# Side-chain edits in a nanobody designed against a Bacteroidota thioesterase

The starting design was a nanobody (VHH) that sat across helix and loop residues of a thioesterase superfamily protein from Bacteroidota. All structures and binding outcomes described here were computed, not measured.

Target sequence: MPQSFNLEKLNKMCKNTMMEHLGIEFTEVSEGRLVAKMPIDERTIQPMKRLHGGATMALAESVGSAGSLTLVDPTKYAVLGVEISGSHVGATSGDFVIATGTIQHQGKTSHVWEIRVEDKNGKLISICRLTNRIIPIKSEK

Starting nanobody: QVQLVETGGGLVQPGGSLRLSCTASGFPVSLAIMTWYRQAPGKQRELVAVIVAVLDETNYTDSVRGRFTISRDNTKNMVYLQMNSLKPEDTAVYYCNVVGSDSWGQGTQVTVSS

The predicted pose of the binder on its target:
Amino acid sequence: MPQSFNLEKLNKMCKNTMMEHLGIEFTEVSEGRLVAKMPIDERTIQPMKRLHGGATMALAESVGSAGSLTLVDPTKYAVLGVEISGSHVGATSGDFVIATGTIQHQGKTSHVWEIRVEDKNGKLISICRLTNRIIPIKSEK
Amino acid sequence: QVQLVETGGGLVQPGGSLRLSCTASGFPVSLAIMTWYRQAPGKQRELVAVIVAVLDETNYTDSVRGRFTISRDNTKNMVYLQMNSLKPEDTAVYYCNVVGSDSWGQGTQVTVSS
């Protein structure tokens, strides 16, 4: 396997992106698993002051897309999001959520991730699935 | 907006060397996956070299491996391609780019002939 991303490098890649603007930080990385946290504050709330479901989907997308990047040789392949779905099943009064992504299918041209979003007490807030396409960099002309 | 300007091309004899430069604006090279491509007349643009800046990892197409070196200067926001042991088949317009962008500069012509 080529050299894999560590947490420092993953979080460095968030700079100047939506992930930085939403306060998304990666906290654990291992093969086929990636964990991040996101604050619940003025950046991520909706008009009724609850966590925005769209912000939660952005968190889930970020976890699965970065997760796929850790599983490919980034000098040869790019990761493109194809489809994300999610069910928002819980609410929390806490000040952050935790997204745990686990690889469910690791094919040559596609990855499928499950992302569970929970509050600090382990309450399930959302359950998401992300499909990524894996394409050679040379095909991006 | 992404802008890329290639310089440093020229006419050189086989076995010679050239260093190409790419000035990037609109994004930091230090956080990017930067590429060099080349296109010979009548042929498709082909990938030559890649650098994943945050990892300091590189890769090359087989025909240039060992002869070409991609590098960057994060403070100047520039990418380079050092081309050694040049061959006539290296003759092409050379382009730099960033993964995820379809914006292309004008490129720089490299001609290798005796």

Numbering is sequential along each chain and follows no antibody scheme. In the binder's CDR2, V54 lay against target K9, K12 and M13, and L55 against target F5 and K9. Binder V50, V52 and N59 gathered around target T75, with N59 hydrogen-bonded to it, while binder E57 sat near the like-charged target D73. In CDR1, L31 rested on target K12.

The binder also held the target's C-terminal stretch. Framework L47 and CDR3 V99 contacted target I137, framework Y37 hydrogen-bonded to that residue's backbone, and the backbone of binder G100 bonded to target E140. Each variant was made from, and compared with, the best nanobody so far, called the incumbent.

## 1. Position 55

The edit was L to V at position 55, where leucine had contacted target F5 and K9. The variant was a far poorer predicted binder than the starting design and could not be placed reliably on the target. Valine is shorter and branches nearer the backbone, so it may have failed to reach the surface that leucine covered.

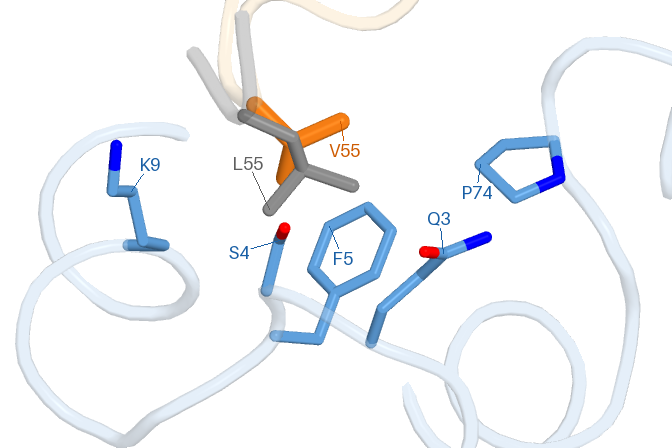
L to V at position 55, with the old side chain gray, the new one orange, and target residues including F5, K9 and P74 blue. Here and below, any dashes link polar atoms that lie close in one sampled model; the description keeps to bonds found in a majority of the models.

## 2. Positions 31 and 50

This variant combined L to M at position 31 with V to I at position 50. The leucine had rested on target K12 and the valine on target T75. The result was a poorer predicted binder, so the starting design remained the incumbent. No dependable pose emerged, and neither conservative edit could be singled out as the cause.

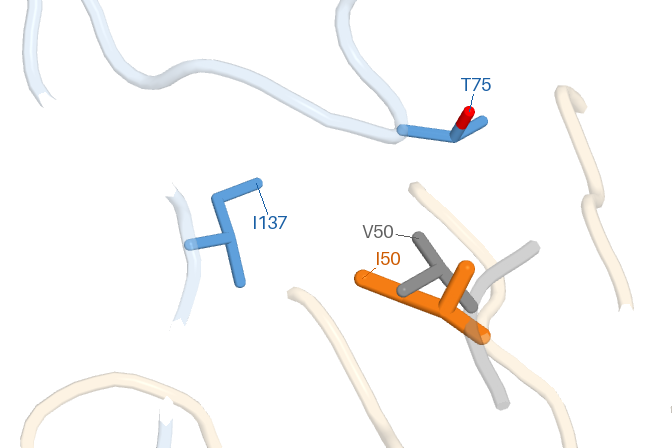
V to I at position 50, beside target T75 and I137.

## 3. Position 99

In CDR3, V to F at position 99 replaced a valine that lay against target I137. This made a better predicted binder, which became the incumbent. F99 kept that contact and reached target A78 and I135, suggesting that the larger ring covered a hydrophobic patch valine had only partly used.

Contacts shifted elsewhere too. Binder I33 met target I137, binder Y37 hydrogen-bonded to the backbone of target S139, and binder L55 reached target P74. Binder L31, V52 and V54 lost their packing with target K12, P74 and K9, respectively.

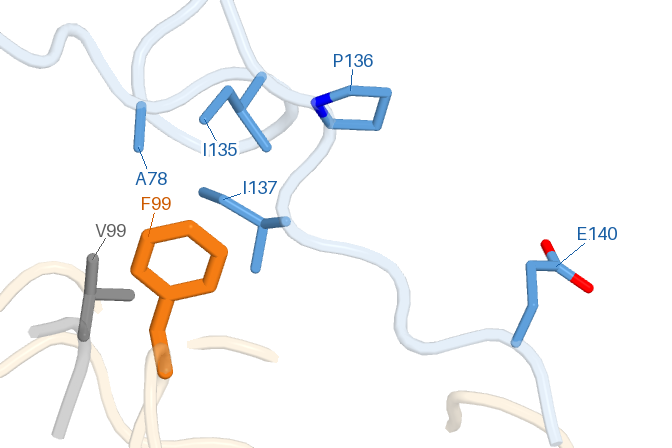
V to F at position 99, with target A78, I135, P136 and I137.

## 4. Positions 54 and 57

The edits were V to Y at position 54 and E to L at position 57. In the incumbent, V54 contacted target M13 and E57 formed a salt bridge with target K9. The pair gave a better predicted binder and was carried forward.

Y54 only grazed target M13, but L57 settled against target P74, and the backbone of binder L55 gained a hydrogen bond to target K9. A nonpolar contact with proline may have been worth more than the salt bridge, although the edits were not tested separately.

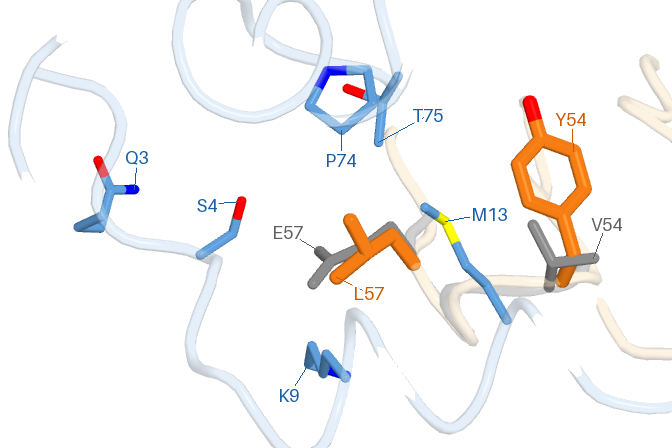
E to L at position 57 and V to Y at position 54, with target K9, M13, P74 and T75.

## 5. Position 54

Y to F at position 54 removed the hydroxyl from a ring that brushed target M13. Predicted binding was essentially unchanged, and the incumbent kept its tyrosine. F54 made only glancing contact with target M13 and L69, so the hydroxyl probably contributed little.

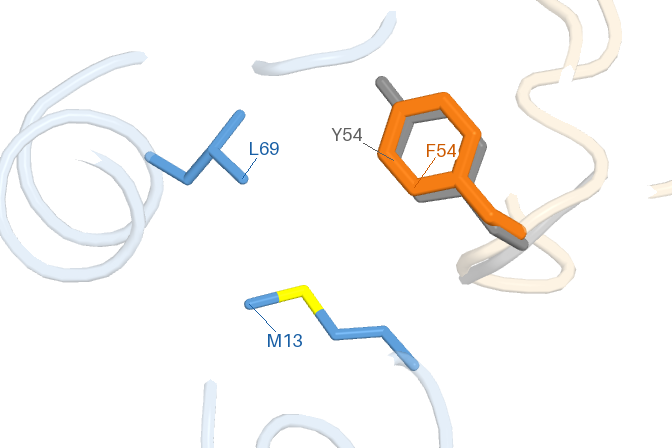
Y to F at position 54, near target M13 and L69.

## 6. Position 33

In CDR1, I to L at position 33 altered a side chain resting on target I137. The variant was a poorer predicted binder and was dropped. L33 still met I137, but binder L47 lost its contact with target K138. Since the two isomers match in size, branching may have influenced how the target's C-terminal stretch was seated.

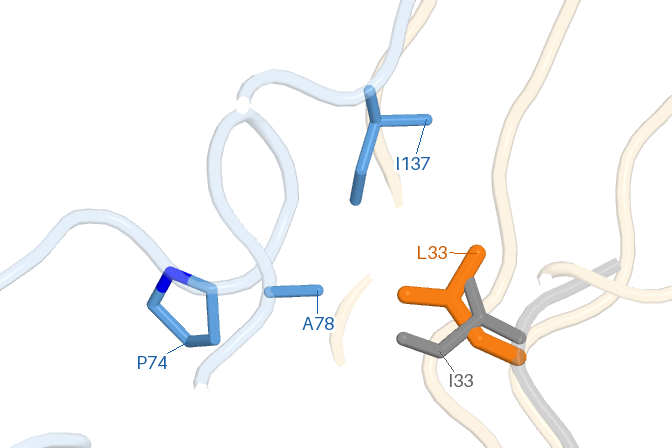
I to L at position 33, with target P74, A78 and I137.

## 7. Positions 33, 52, 54 and 59

This variant carried I to T at position 33, V to P at position 52, Y to Q at position 54 and N to D at position 59. I33 had contacted target I137, Y54 had grazed target M13, and V52 and N59 had held target T75, the latter with a hydrogen bond.

A far poorer predicted binder resulted, without a credible pose, and the incumbent stood. Lost nonpolar surface, a proline constraining CDR2, or a new negative charge in the vicinity of target D73 could each have contributed.

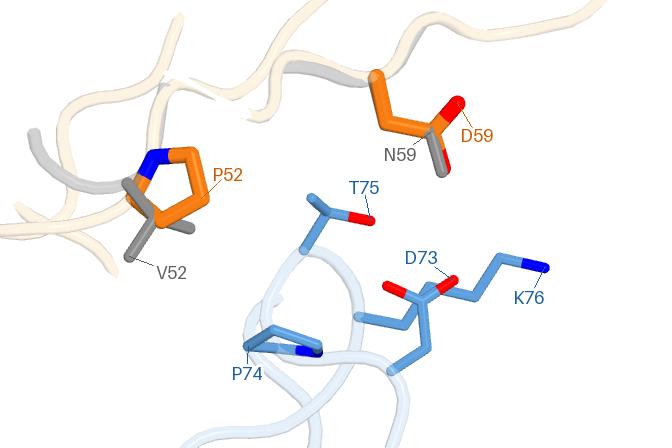
N to D at position 59 and V to P at position 52, overlaid on the earlier pose with target D73, P74, T75 and K76.

## 8. Positions 33 and 52

I to V at position 33 accompanied G in place of V at position 52, at sites touching target I137 and T75, respectively. The incumbent was retained, as this was a far poorer predicted binder. Its placement was uncertain. Both edits removed nonpolar bulk, and glycine may also have loosened CDR2.

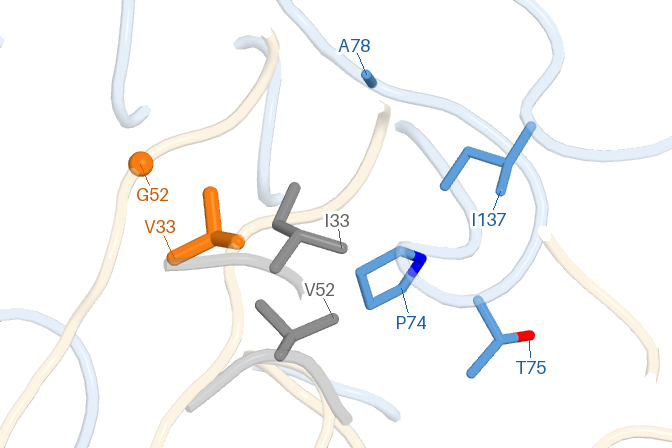
I to V at position 33 and V to G at position 52, with target P74, T75, A78 and I137.

## 9. Position 33

The sole edit was I to P at position 33, again at the contact with target I137. It produced a far poorer predicted binder and was discarded. P33 still touched I137, and binder V52 gained target P74. Binder L55 now packed against target K9 but lost its backbone hydrogen bond there, along with its contacts to target M13 and P74. Proline may have distorted the backbone enough to disturb the neighbouring CDR2.

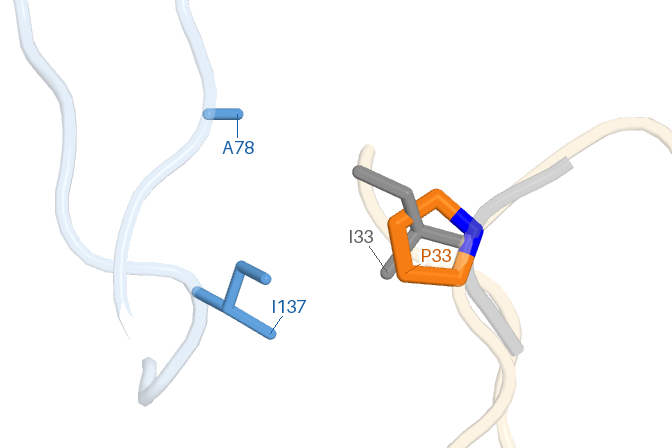
I to P at position 33, beside target A78 and I137.

## 10. Positions 29, 30, 31 and 53

The edits were V to A at position 29, S to G at position 30, L to N at position 31 and A to I at position 53. L31 had skimmed target K15 and N16, while the others made no persistent contact. The variant was a better predicted binder and took over as incumbent.

None of the new residues steadily touched the target. However, binder Y54 now packed against target M13, and binder L57 moved from target P74 to T75. The gain may have come indirectly through loop shape, and it could not be assigned to any one edit.

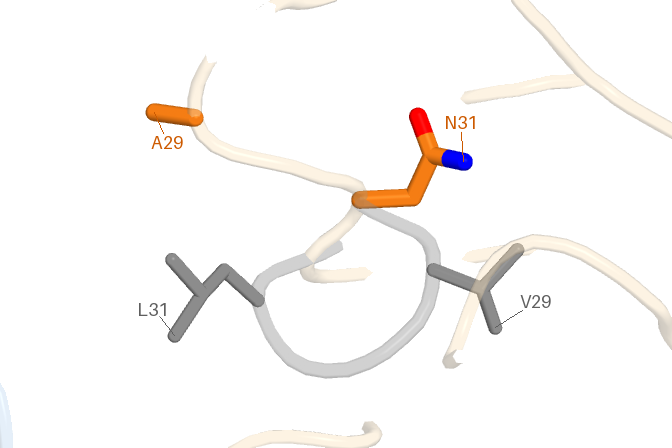
L to N at position 31 and V to A at position 29, with the old binder overlaid on the new pose and no target residue near enough to draw.

## 11. Positions 33, 50, 55 and 58

This variant combined I to V at position 33, V to R at position 50, L to D at position 55 and T to K at position 58. L55 had nestled among target F5, K9, M13 and P74, and I33 against target I137. V50 and T58 had lightly touched target T75, with V50 also brushing I137.

It was a far poorer predicted binder and was not kept. No reliable pose was found. Aspartate in leucine's largely nonpolar site was a plausible cause, as was bulky arginine at position 50.

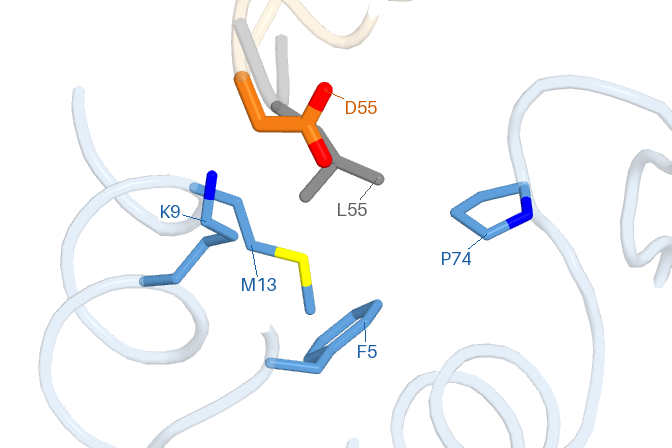
L to D at position 55, overlaid on the earlier pose with target F5, K9, M13 and P74.

## 12. Positions 33, 50, 57 and 102

Here the edits were I to V at position 33, V to A at position 50, L to F at position 57 and D to L at position 102. I33 had contacted target I137 and L57 target T75, with V50 grazing both and D102 lacking a steady partner. Together they made a far poorer predicted binder, leaving the incumbent in place. With no trustworthy pose, thinner packing around I137 and crowding near T75 were only possibilities.

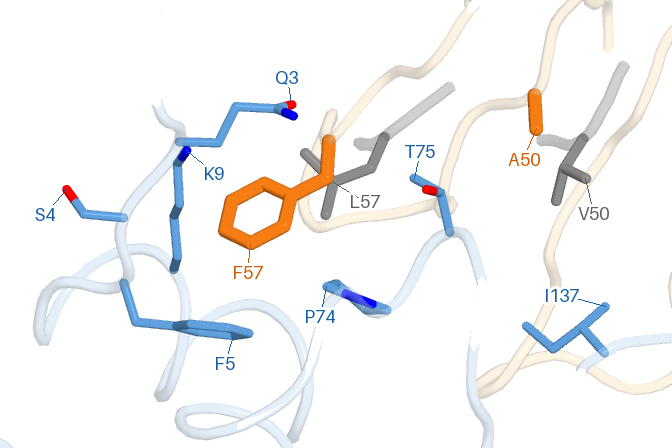
L to F at position 57 and V to A at position 50, with target F5, K9, P74, T75 and I137.

## 13. Positions 50, 55, 57 and 102

V to A at position 50 came with L to F at position 55, L to I at position 57 and D to F at position 102. L55 had occupied the site around target F5 and M13, L57 and more lightly V50 had touched target T75, and D102 had no lasting contact. This far poorer predicted binder was set aside. It had no well-defined pose, which suggested that keeping CDR2 hydrophobic was insufficient without suitable shapes, though position 102 may also have mattered.

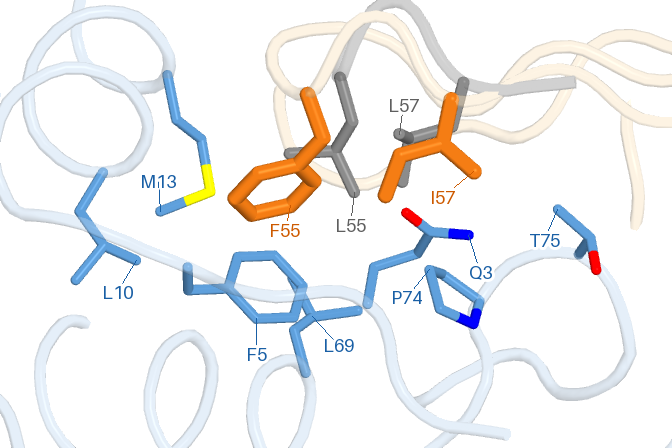
L to F at position 55 and L to I at position 57, with target F5, M13, L69, P74 and T75.

## 14. Positions 33 and 99

The variant paired I to P at position 33 with F to L at position 99. Both old residues had contacted target I137, and F99 also covered target A78 and I135. It was a far poorer predicted binder, and neither edit was adopted.

P33 had no steady contact, and L99 retained only I137. Binder Y37, R45 and L47 formed new hydrogen bonds to the backbone of the target's tail while earlier contacts there were lost. This rearrangement apparently did not compensate for the reduced hydrophobic packing.

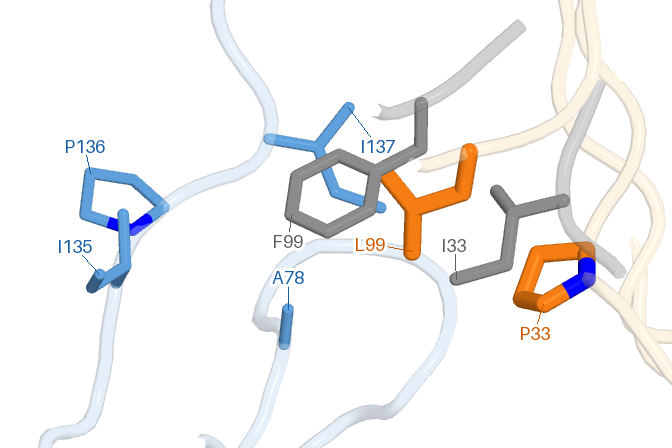
F to L at position 99 and I to P at position 33, with target A78, I135, P136 and I137.

## 15. Positions 31, 54, 57 and 102

N to L at position 31, Y to V at position 54 and L to E at position 57 restored starting residues, alongside D to N at position 102. Only Y54 and L57 had made steady contacts, with target M13 and T75, respectively. The outcome was a poorer predicted binder, so the incumbent stayed.

V54 still met M13, and E57 regained its salt bridge with target K9, but binder D56 lost one with target K12. As in variant 4, the comparison was consistent with a preference for tyrosine and leucine at positions 54 and 57.

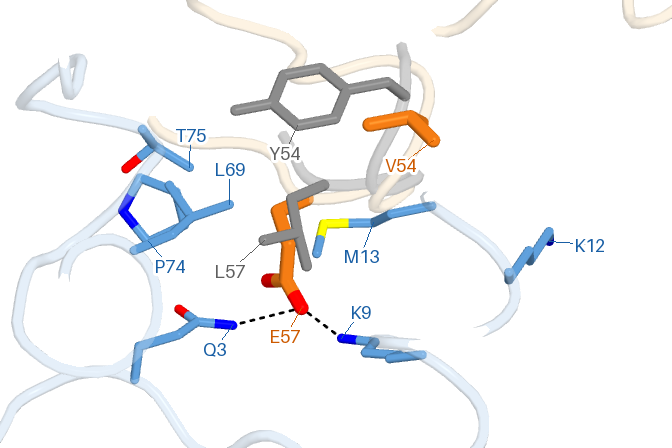
L to E at position 57 and Y to V at position 54, with target K9, K12, M13, P74 and T75.

## 16. Positions 33, 56, 58 and 99

The edits were I to L at position 33, D to Q at position 56, T to N at position 58 and F to I at position 99. I33 and F99 had shared target I137, D56 had paired with target K12, and T58 had skimmed target T75. The variant was rejected as a far poorer predicted binder. It could not be positioned with confidence. L33 had already been unfavorable alone, and removing the charge and the aromatic ring probably added to the cost.

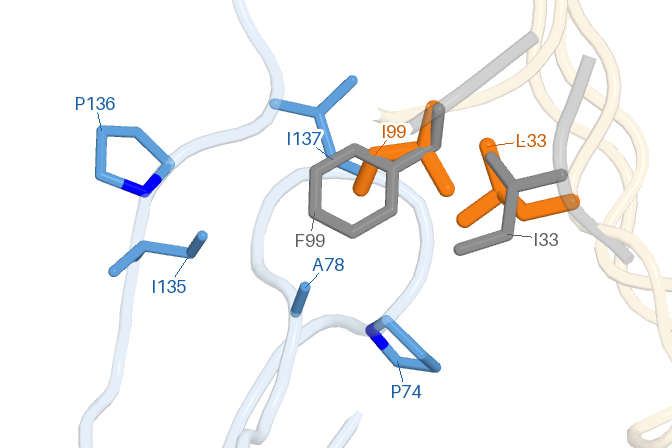
F to I at position 99 and I to L at position 33, with target A78, I135, P136 and I137.

## 17. Position 55

L to E at position 55 replaced the leucine lying among target F5, K9, M13 and P74. This edit alone made a far poorer predicted binder, and leucine was kept. No convincing pose remained. Despite the nearby lysine, the site probably demanded nonpolar packing, which a carboxylate could not supply.

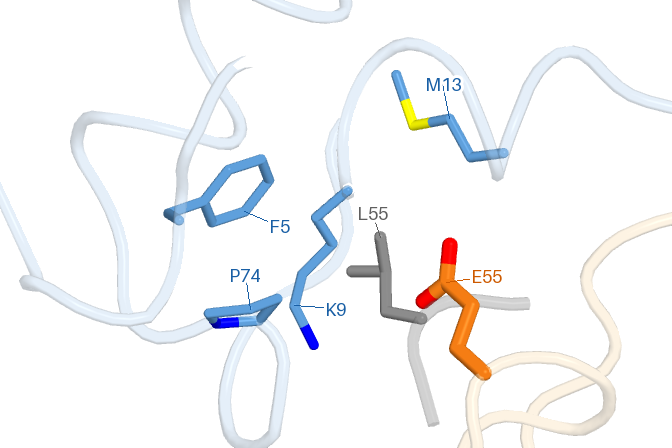
L to E at position 55, overlaid on the earlier pose with target F5, K9, M13 and P74.

## 18. Position 50

V to Y at position 50 enlarged a residue in light contact with target T75 and I137. The variant, a far poorer predicted binder, did not replace the incumbent. Its binding geometry was unresolved, but the ring may have been too large for the space between those target residues.

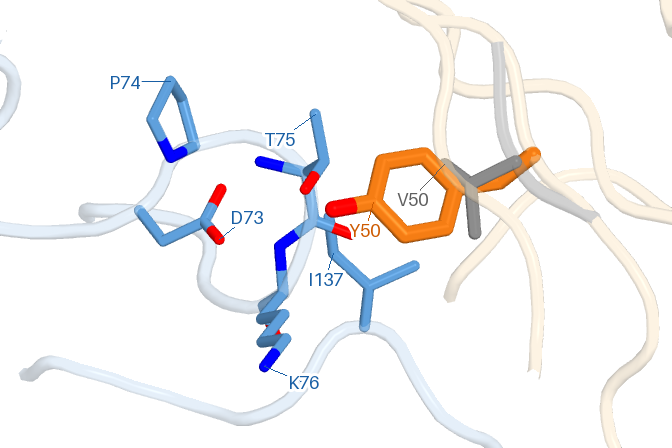
V to Y at position 50, overlaid on the earlier pose with target P74, T75, K76 and I137.

## The final design and what the target favored

The best design was variant 10, a far better predicted binder than the start, with a confidently modelled interface. It carried F99 from variant 3, Y54 and L57 from variant 4, and its own A29, G30, N31 and I53.

Final nanobody: QVQLVETGGGLVQPGGSLRLSCTASGFPAGNAIMTWYRQAPGKQRELVAVIVIYLDLTNYTDSVRGRFTISRDNTKNMVYLQMNSLKPEDTAVYYCNVFGSDSWGQGTQVTVSS

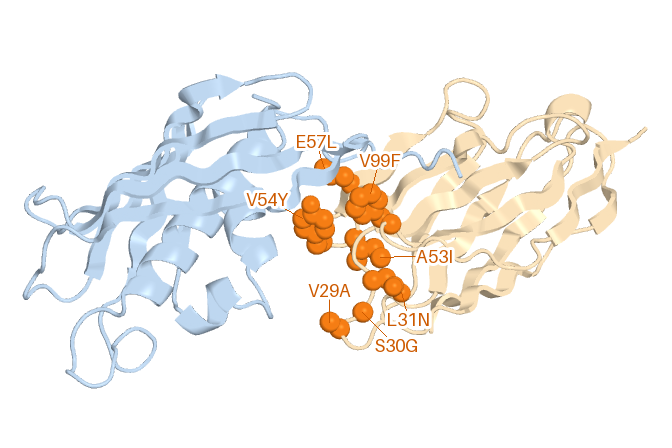
The final complex, with the target pale blue, the binder pale orange, and side chains that differ from the start as orange spheres.

The predictions favored closely fitted hydrophobic side chains. At binder position 99, phenylalanine suited target A78, I135 and I137, supported by isoleucine at position 33. At position 55, leucine suited target F5, K9, M13 and P74. Position 54 accepted either tyrosine or phenylalanine beside target M13, and leucine at position 57 was favored in combination with the tyrosine.

Binder V52, L57 and the hydrogen-bonding N59 surrounded target T75, and acidic D56 paired with target K12. Framework Y37, R45, L47 and W104 held the target's tail from K138 to K141, although these positions were never varied.

The predictions argued against valine or glutamate at position 55, leucine or proline at position 33, and tyrosine in place of the small valine at position 50. Smaller residues at positions 52 and 99 also fared badly, but only in combined edits. Overall, modelled binding depended on side-chain shape as well as hydrophobicity, and a nearby target lysine did not by itself justify an acidic residue.